An arginine stood at the junction of the site, between a polar loop and a helical face lined with small and hydrophobic side chains. It offered a binder two things to recognize: a charged tip and an aliphatic stem. It belonged to the target, a bacterial Fido domain-containing protein.

Target sequence: MLDIHQRQIQRFGGTNGVRDEGLLDSALAQPQATFGGELLHPTIGEQAAAYLYHLAMNHPFIDGNKRTAFAVMLTFLNLNSYTVNLSQEQAYNLVIRVVQREISKEELSVFLELHLQRK

The starting design was an 85-residue minibinder: SLSLKDLLEQFAKEFLKFYPIFDDDDSDDFDVEGIDEEEIKEEMKELVEEASKQSNSENQEDILRNVALIFAKLDLFIKRKRKQQ

The binder laid helices 1 and 3 against the target's helical face, while the loop after helix 1 reached around that arginine, R67. All structures and binding effects here came from computation, not from experiment. Each variant was made from the template, meaning the best design so far.

The first variant combined F18Y, D26G and Q60T. Binder F18 had rested on target F70, Q88 and A91, while D26 hydrogen-bonded to target H59 and N65, and Q60 to target N80. After these swaps, the predicted affinity was about the same. Y18 added a hydrogen bond to the backbone of target L86, and the other two positions lost theirs. Either these bonds mattered little or the changes offset one another.

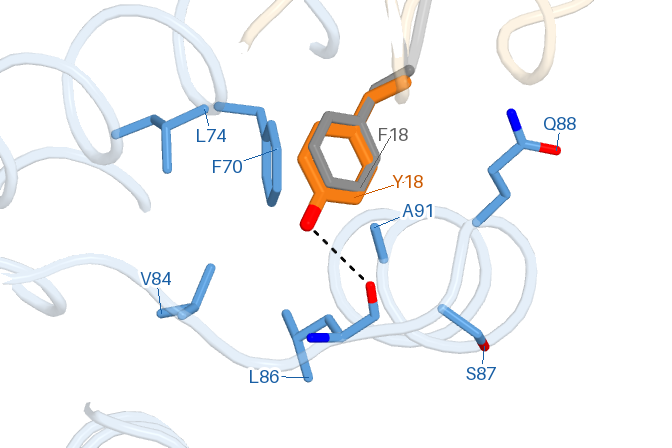
F18Y near target F70, L86 and Q88, with the old side chain gray, the new one orange and target residues blue. The close-ups each come from a single predicted structure, whose polar contacts are dashed; the text follows the consensus of the predictions, so the two can differ.

D26S, R65Y and L69S changed the same loop aspartate and two residues of helix 3. R65 had formed salt bridges with target E21 and D25, whereas L69 only grazed the target. The takeaway was that modelled binding held steady. S26 lost contact, but Y65 hydrogen-bonded to target E21 and lay against L24 and L28, perhaps compensating for the missing charge pairs.

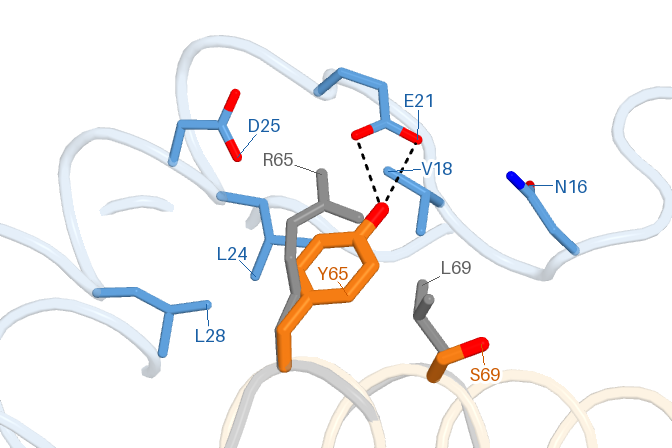
R65Y and L69S beside target E21, L24, D25 and L28.

F11Q and F18M replaced two rings, one in helix 1 against target T75, N78 and L79, the other in the loop against target F70, Q88 and A91. Carrying both, the design was predicted to be a stronger binder, and it became the template. Q11 hydrogen-bonded to target T75 and N78, and M18 settled on target R67, F70 and A71. An amide plausibly suited those polar partners, and a flexible chain the surface beside the arginine, but neither swap was tested alone.

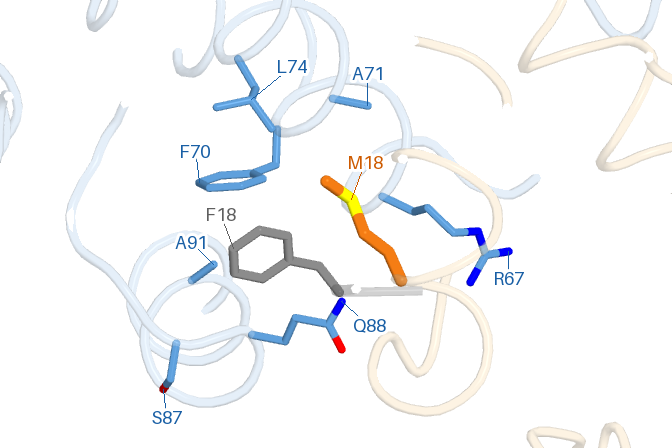
F18M among target R67, F70, A71 and Q88.

Next came Q11L, Y19Q and K73D. Q11 held its two new hydrogen bonds, Y19 leaned on target R67, and K73 touched target N16. This variant was expected to bind more weakly than the template. L11 still touched target T75 but could not hydrogen-bond, and Q19 hardly reached the arginine. Those losses may have outweighed the bonds that D73 made to target Q8 and G17.

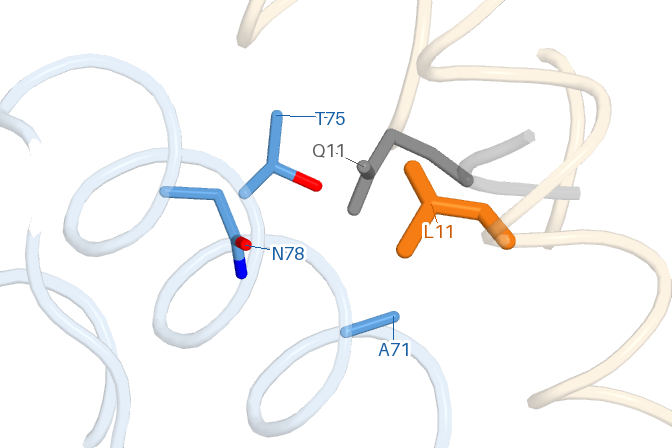
Q11L beside target A71, T75 and N78.

D23K, Q60S and L69I altered a hydrogen-bond partner of target Y92, another of target N80, and the marginal leucine. With these swaps, the design ranked alongside the template in predicted binding. K23 had no lasting contact, and S60 and I69 only brushed the surface, suggesting that both bonds were dispensable.

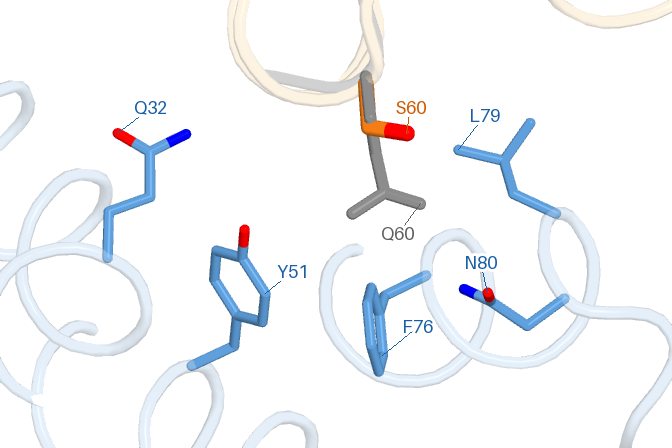
Q60S near target F76, L79 and N80.

M18Y and L64H replaced the methionine beside target R67 and a helix 3 leucine nestled among target Y51, T75, F76 and L79. The pair sharply lowered modelled affinity. Y18 shifted from the arginine toward target L74 and Q88. H64 hydrogen-bonded to target Y51 but left T75 and L79. A polar ring probably suited this greasy patch poorly, though losing the methionine may also have cost.

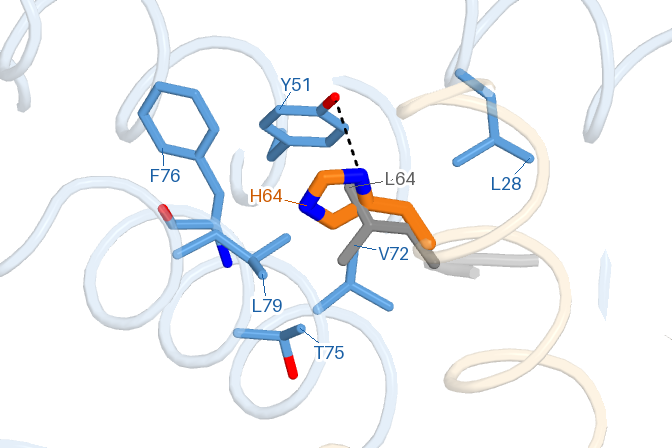
L64H among target Y51, V72, F76 and L79.

I21A, D24E and Q60I followed. Loop residue I21 had covered target Q88, E89 and Y92, D24 had made only glancing contacts, and Q60 had met target F76 and N80. After the swaps, computed affinity was essentially unchanged. A21 retained only target Q88, E24 stayed free, and I60 lay on target F76 and L79. Both edges of the interface seemed tolerant.

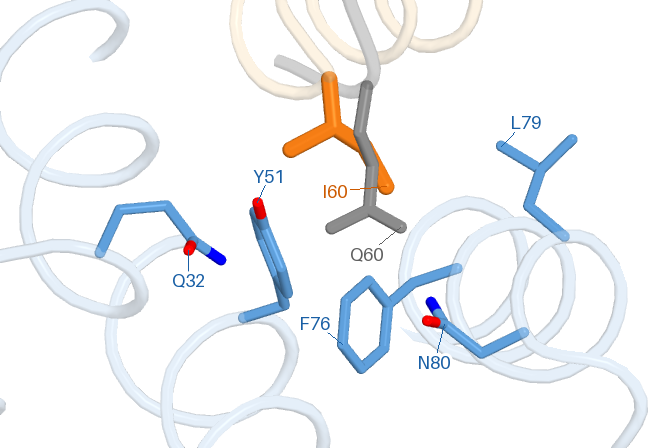
Q60I near target F76, L79 and N80.

I21D, D26L and A68G changed that isoleucine again, a loop aspartate by now out of contact, and a helix 3 alanine resting on target F61. The upshot was that predicted binding deteriorated greatly. No reliable bound arrangement emerged, so contacts could not explain it. Glycine may have removed a useful methyl group and loosened the helix.

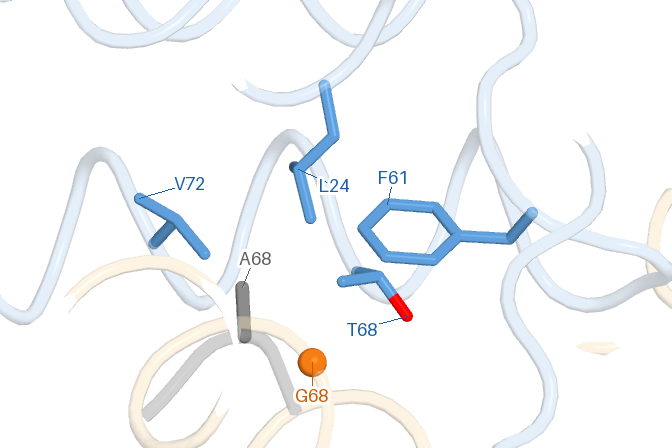
A68G laid onto the template's pose, near target L24, F61 and V72.

F15Y and M18V altered two neighbours of target R67, with F15 also touching target T68, and M18 target F70 and A71. Carrying them, the design was expected to bind no differently from the template. Y15 met target R67 and A71, V18 kept only target F70, and Y19 gained a backbone hydrogen bond to the arginine, possibly offsetting the shorter reach of valine.

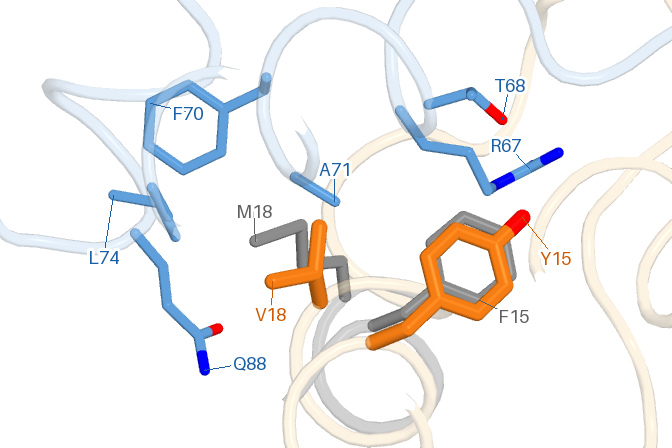
F15Y and M18V beside target R67, F70 and A71.

D24Q, E61D and L76E changed two peripheral acids and a helix 3 leucine lying on target T15 and G17. The variant was predicted to show weaker binding than the template. Q24 and D61 contributed little contact, and E76 kept only target G17, although binder D26 gained a salt bridge to target R67. A carboxylate was perhaps a poor cover for this uncharged stretch of target loop.

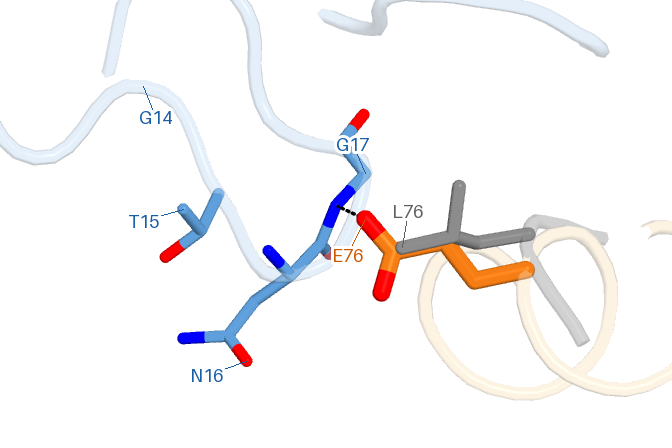
L76E beside target G14, T15, N16 and G17.

In the variant K17A, I21M and K73R, the first lysine had skimmed target Q88, the isoleucine had covered Q88, E89 and Y92, and the second lysine had touched N16. With these swaps, modelled binding ranked level with the template. A17 and M21 stayed by target Q88 and R73 by target N16, suggesting that little of importance had moved.

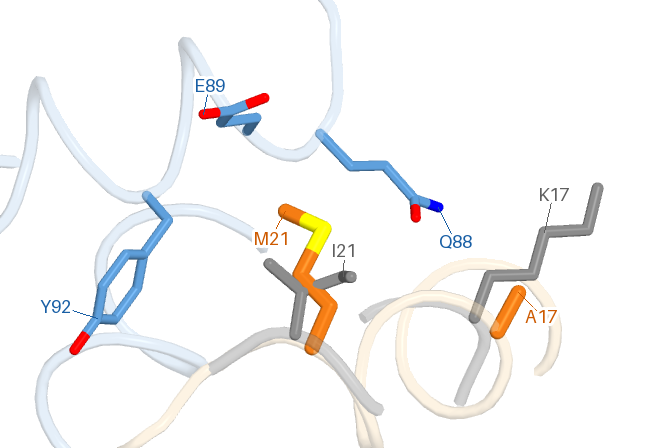
I21M and K17A near target Q88, E89 and Y92.

D25P, R65L and A72E came next. The binder's D25 had hydrogen-bonded to target N65, R65 had paired with the target's D25, and A72 had sat against target G17 and F61. After the swaps, predicted affinity was lower. P25 lost contact, L65 spread toward target H5, Q8 and I9, and E72 hydrogen-bonded to target T68. Binder F15 and F71 both left that threonine, so the new contacts may have come at the expense of central packing.

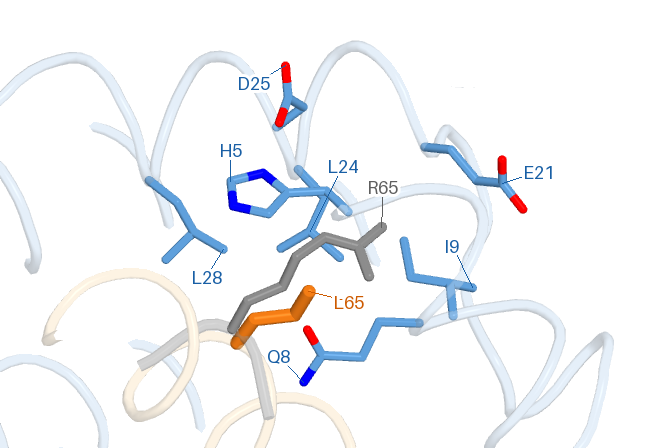
R65L among target H5, Q8, I9, L24 and L28.

Y19E, I63V and F71K replaced the tyrosine on target R67, an isoleucine skirting target L79, and a helix 3 ring covering target T68, A71 and V72. The takeaway was a steep decline in computed binding. The variant could not be placed with confidence. Burying a lysine on that largely nonpolar surface was a plausible cause, as was losing the ring beside the arginine.

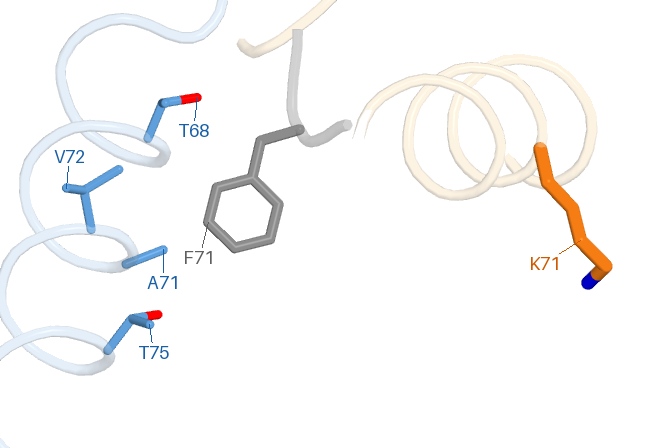
F71K laid onto the template's pose, near target T68, A71 and V72.

Q60R, F71W and K73L changed the same ring, along with the partners of target N80 and N16. Carrying them, the design was predicted to be a far weaker binder, and it yielded no trustworthy complex. Since positions 60 and 73 had accepted other swaps, the suspicion fell on tryptophan being too bulky.

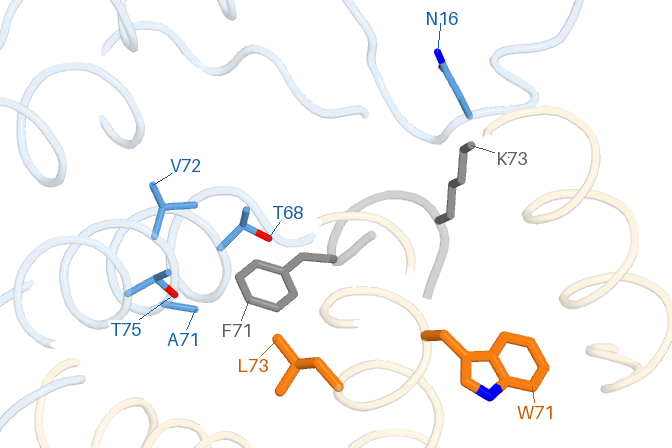
F71W and K73L laid onto the template's pose, near target N16, T68, A71 and V72.

F15M and A68N replaced the helix 1 ring on target R67 and T68 and the alanine on target F61. This variant was expected to bind much more weakly than the template. Its contacts could not be established. Asparagine may have been too large and polar for the alanine's niche, although the missing ring could equally have mattered.

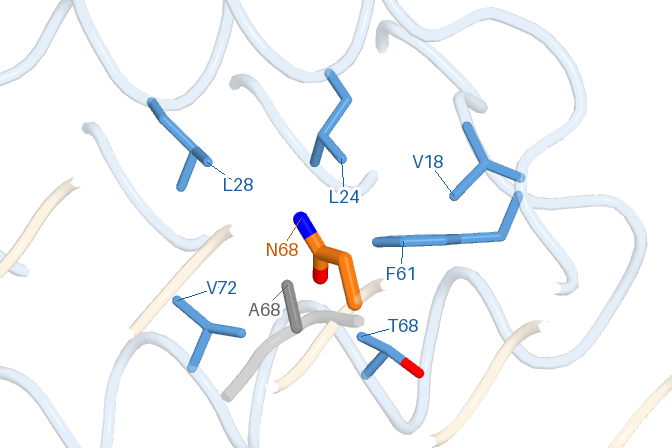
A68N laid onto the template's pose, near target L24, L28, F61 and V72.

F15L, R65Q and A72Y altered that ring again, the salt bridge to target D25, and the alanine against target G17 and F61. With them, the design ranked far below the template in modelled binding, again without a dependable structure. Position 65 had tolerated tyrosine, so crowding at 72 or loss of the ring at 15 seemed likelier causes than the missing charge.

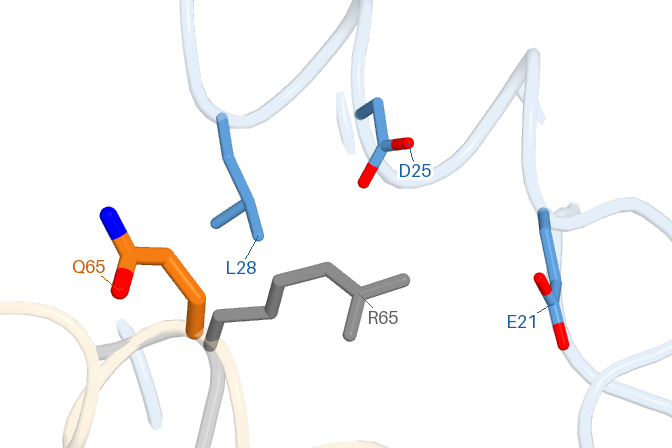
R65Q laid onto the template's pose, near target E21, D25 and L28.

L7F, E61R and L69I changed a helix 1 leucine touching target L79, a glutamate just reaching target L28 and A29, and the marginal leucine of helix 3. Together they raised predicted affinity, and all three entered the template. F7 spanned target T75, N78 and L79, R61 rested on target A29, and I69 remained peripheral. L69I had already appeared in a neutral variant, so the wider coverage at 7 or 61 was the more plausible source.

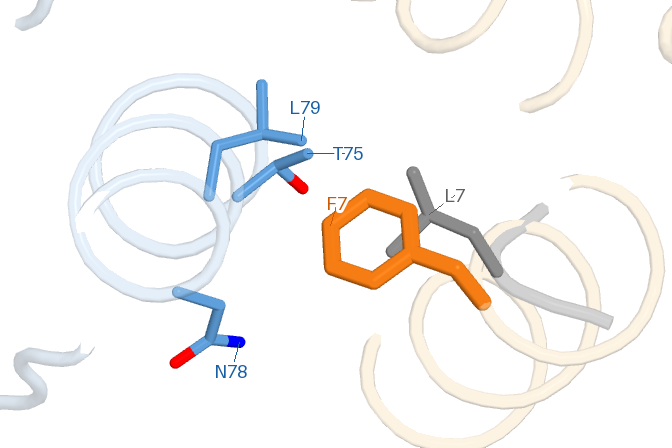
L7F beside target T75, N78 and L79.

M18F, D24E and A68L replaced the methionine on target R67, F70 and A71, an aspartate grazing target Y92, and the alanine on target F61. After these swaps, computed affinity was lower. F18 left the arginine for target L74 and Q88, while L68 reached target L24, L28, L55, T68 and V72 as well as F61. Binder F15 lost target T68. The leucine may have wedged the surfaces apart, or the restored ring may have undone an earlier gain.

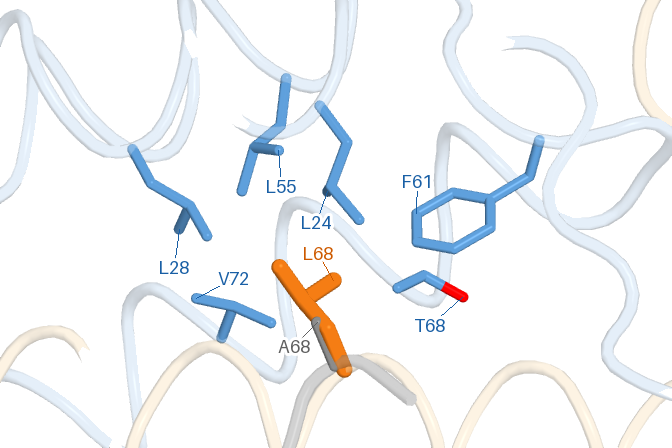
A68L among target L24, L28, L55, F61, T68 and V72.

Y19W, I21A and D75N changed the tyrosine on target R67, the isoleucine on target Q88, and a helix 3 aspartate that formed a salt bridge with R67. The takeaway was that predicted binding improved, and the variant became the template. W19 stayed on the arginine, A21 lost contact, and Q11 gave up its bond to target T75. N75 hydrogen-bonded to target T68 and the backbone of D63. A broader ring may have suited the arginine, and a neutral amide may have avoided repulsion from target D63, but the effects were not separated.

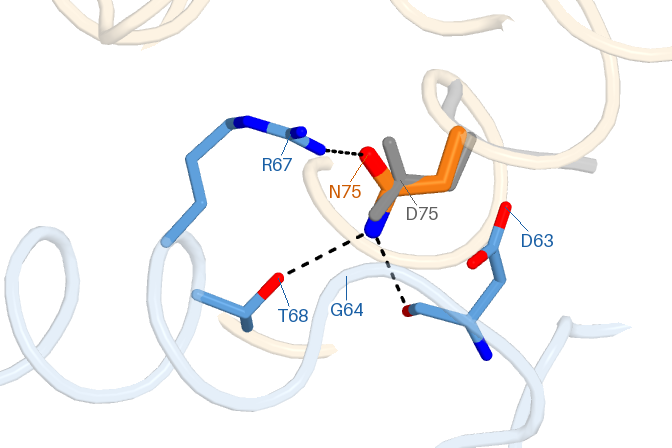
D75N beside target D63, G64, R67 and T68.

That design was the best overall and was predicted to bind far better than the start. It carried L7F, F11Q, F18M, Y19W, I21A, E61R, L69I and D75N.

Final sequence: SLSLKDFLEQQAKEFLKMWPAFDDDDSDDFDVEGIDEEEIKEEMKELVEEASKQSNSENQRDILRNVAIIFAKLNLFIKRKRKQQ

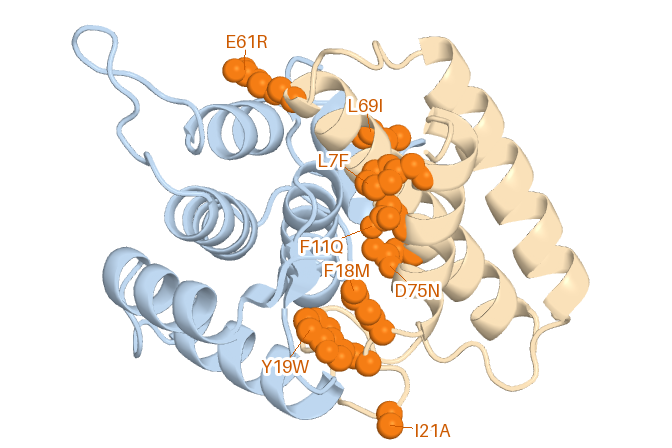
The final complex, with the target pale blue, the binder pale orange and the side chains that differ from the start as orange spheres.

The predictions favored a closely fitted nonpolar core on helix 3: leucine at 64 against target Y51, V72, T75, F76 and L79, phenylalanine at 71 over target T68, A71 and V72, and alanines at 68 and 72 against target F61. Around target R67 they favored aromatic rings at 15 and 19, methionine at 18 (with valine tolerated) and a neutral amide at 75. Target T75, N78 and L79 were best served by a ring at 7 beside a hydrogen-bonding glutamine at 11. Arginines at 61 and 65 and leucine at 76 completed the rim, while positions 21, 26 and 60 accepted several replacements.

Because swaps always came in groups, these assignments remained inferences. Still, every variant that altered 64, 68, 71 or 72, or removed the ring at 15 or 19, lost predicted affinity. The changes to avoid were added charge or polarity in the core, a change of size where the fit was already close, and loss of aromatic cover around the target's arginine.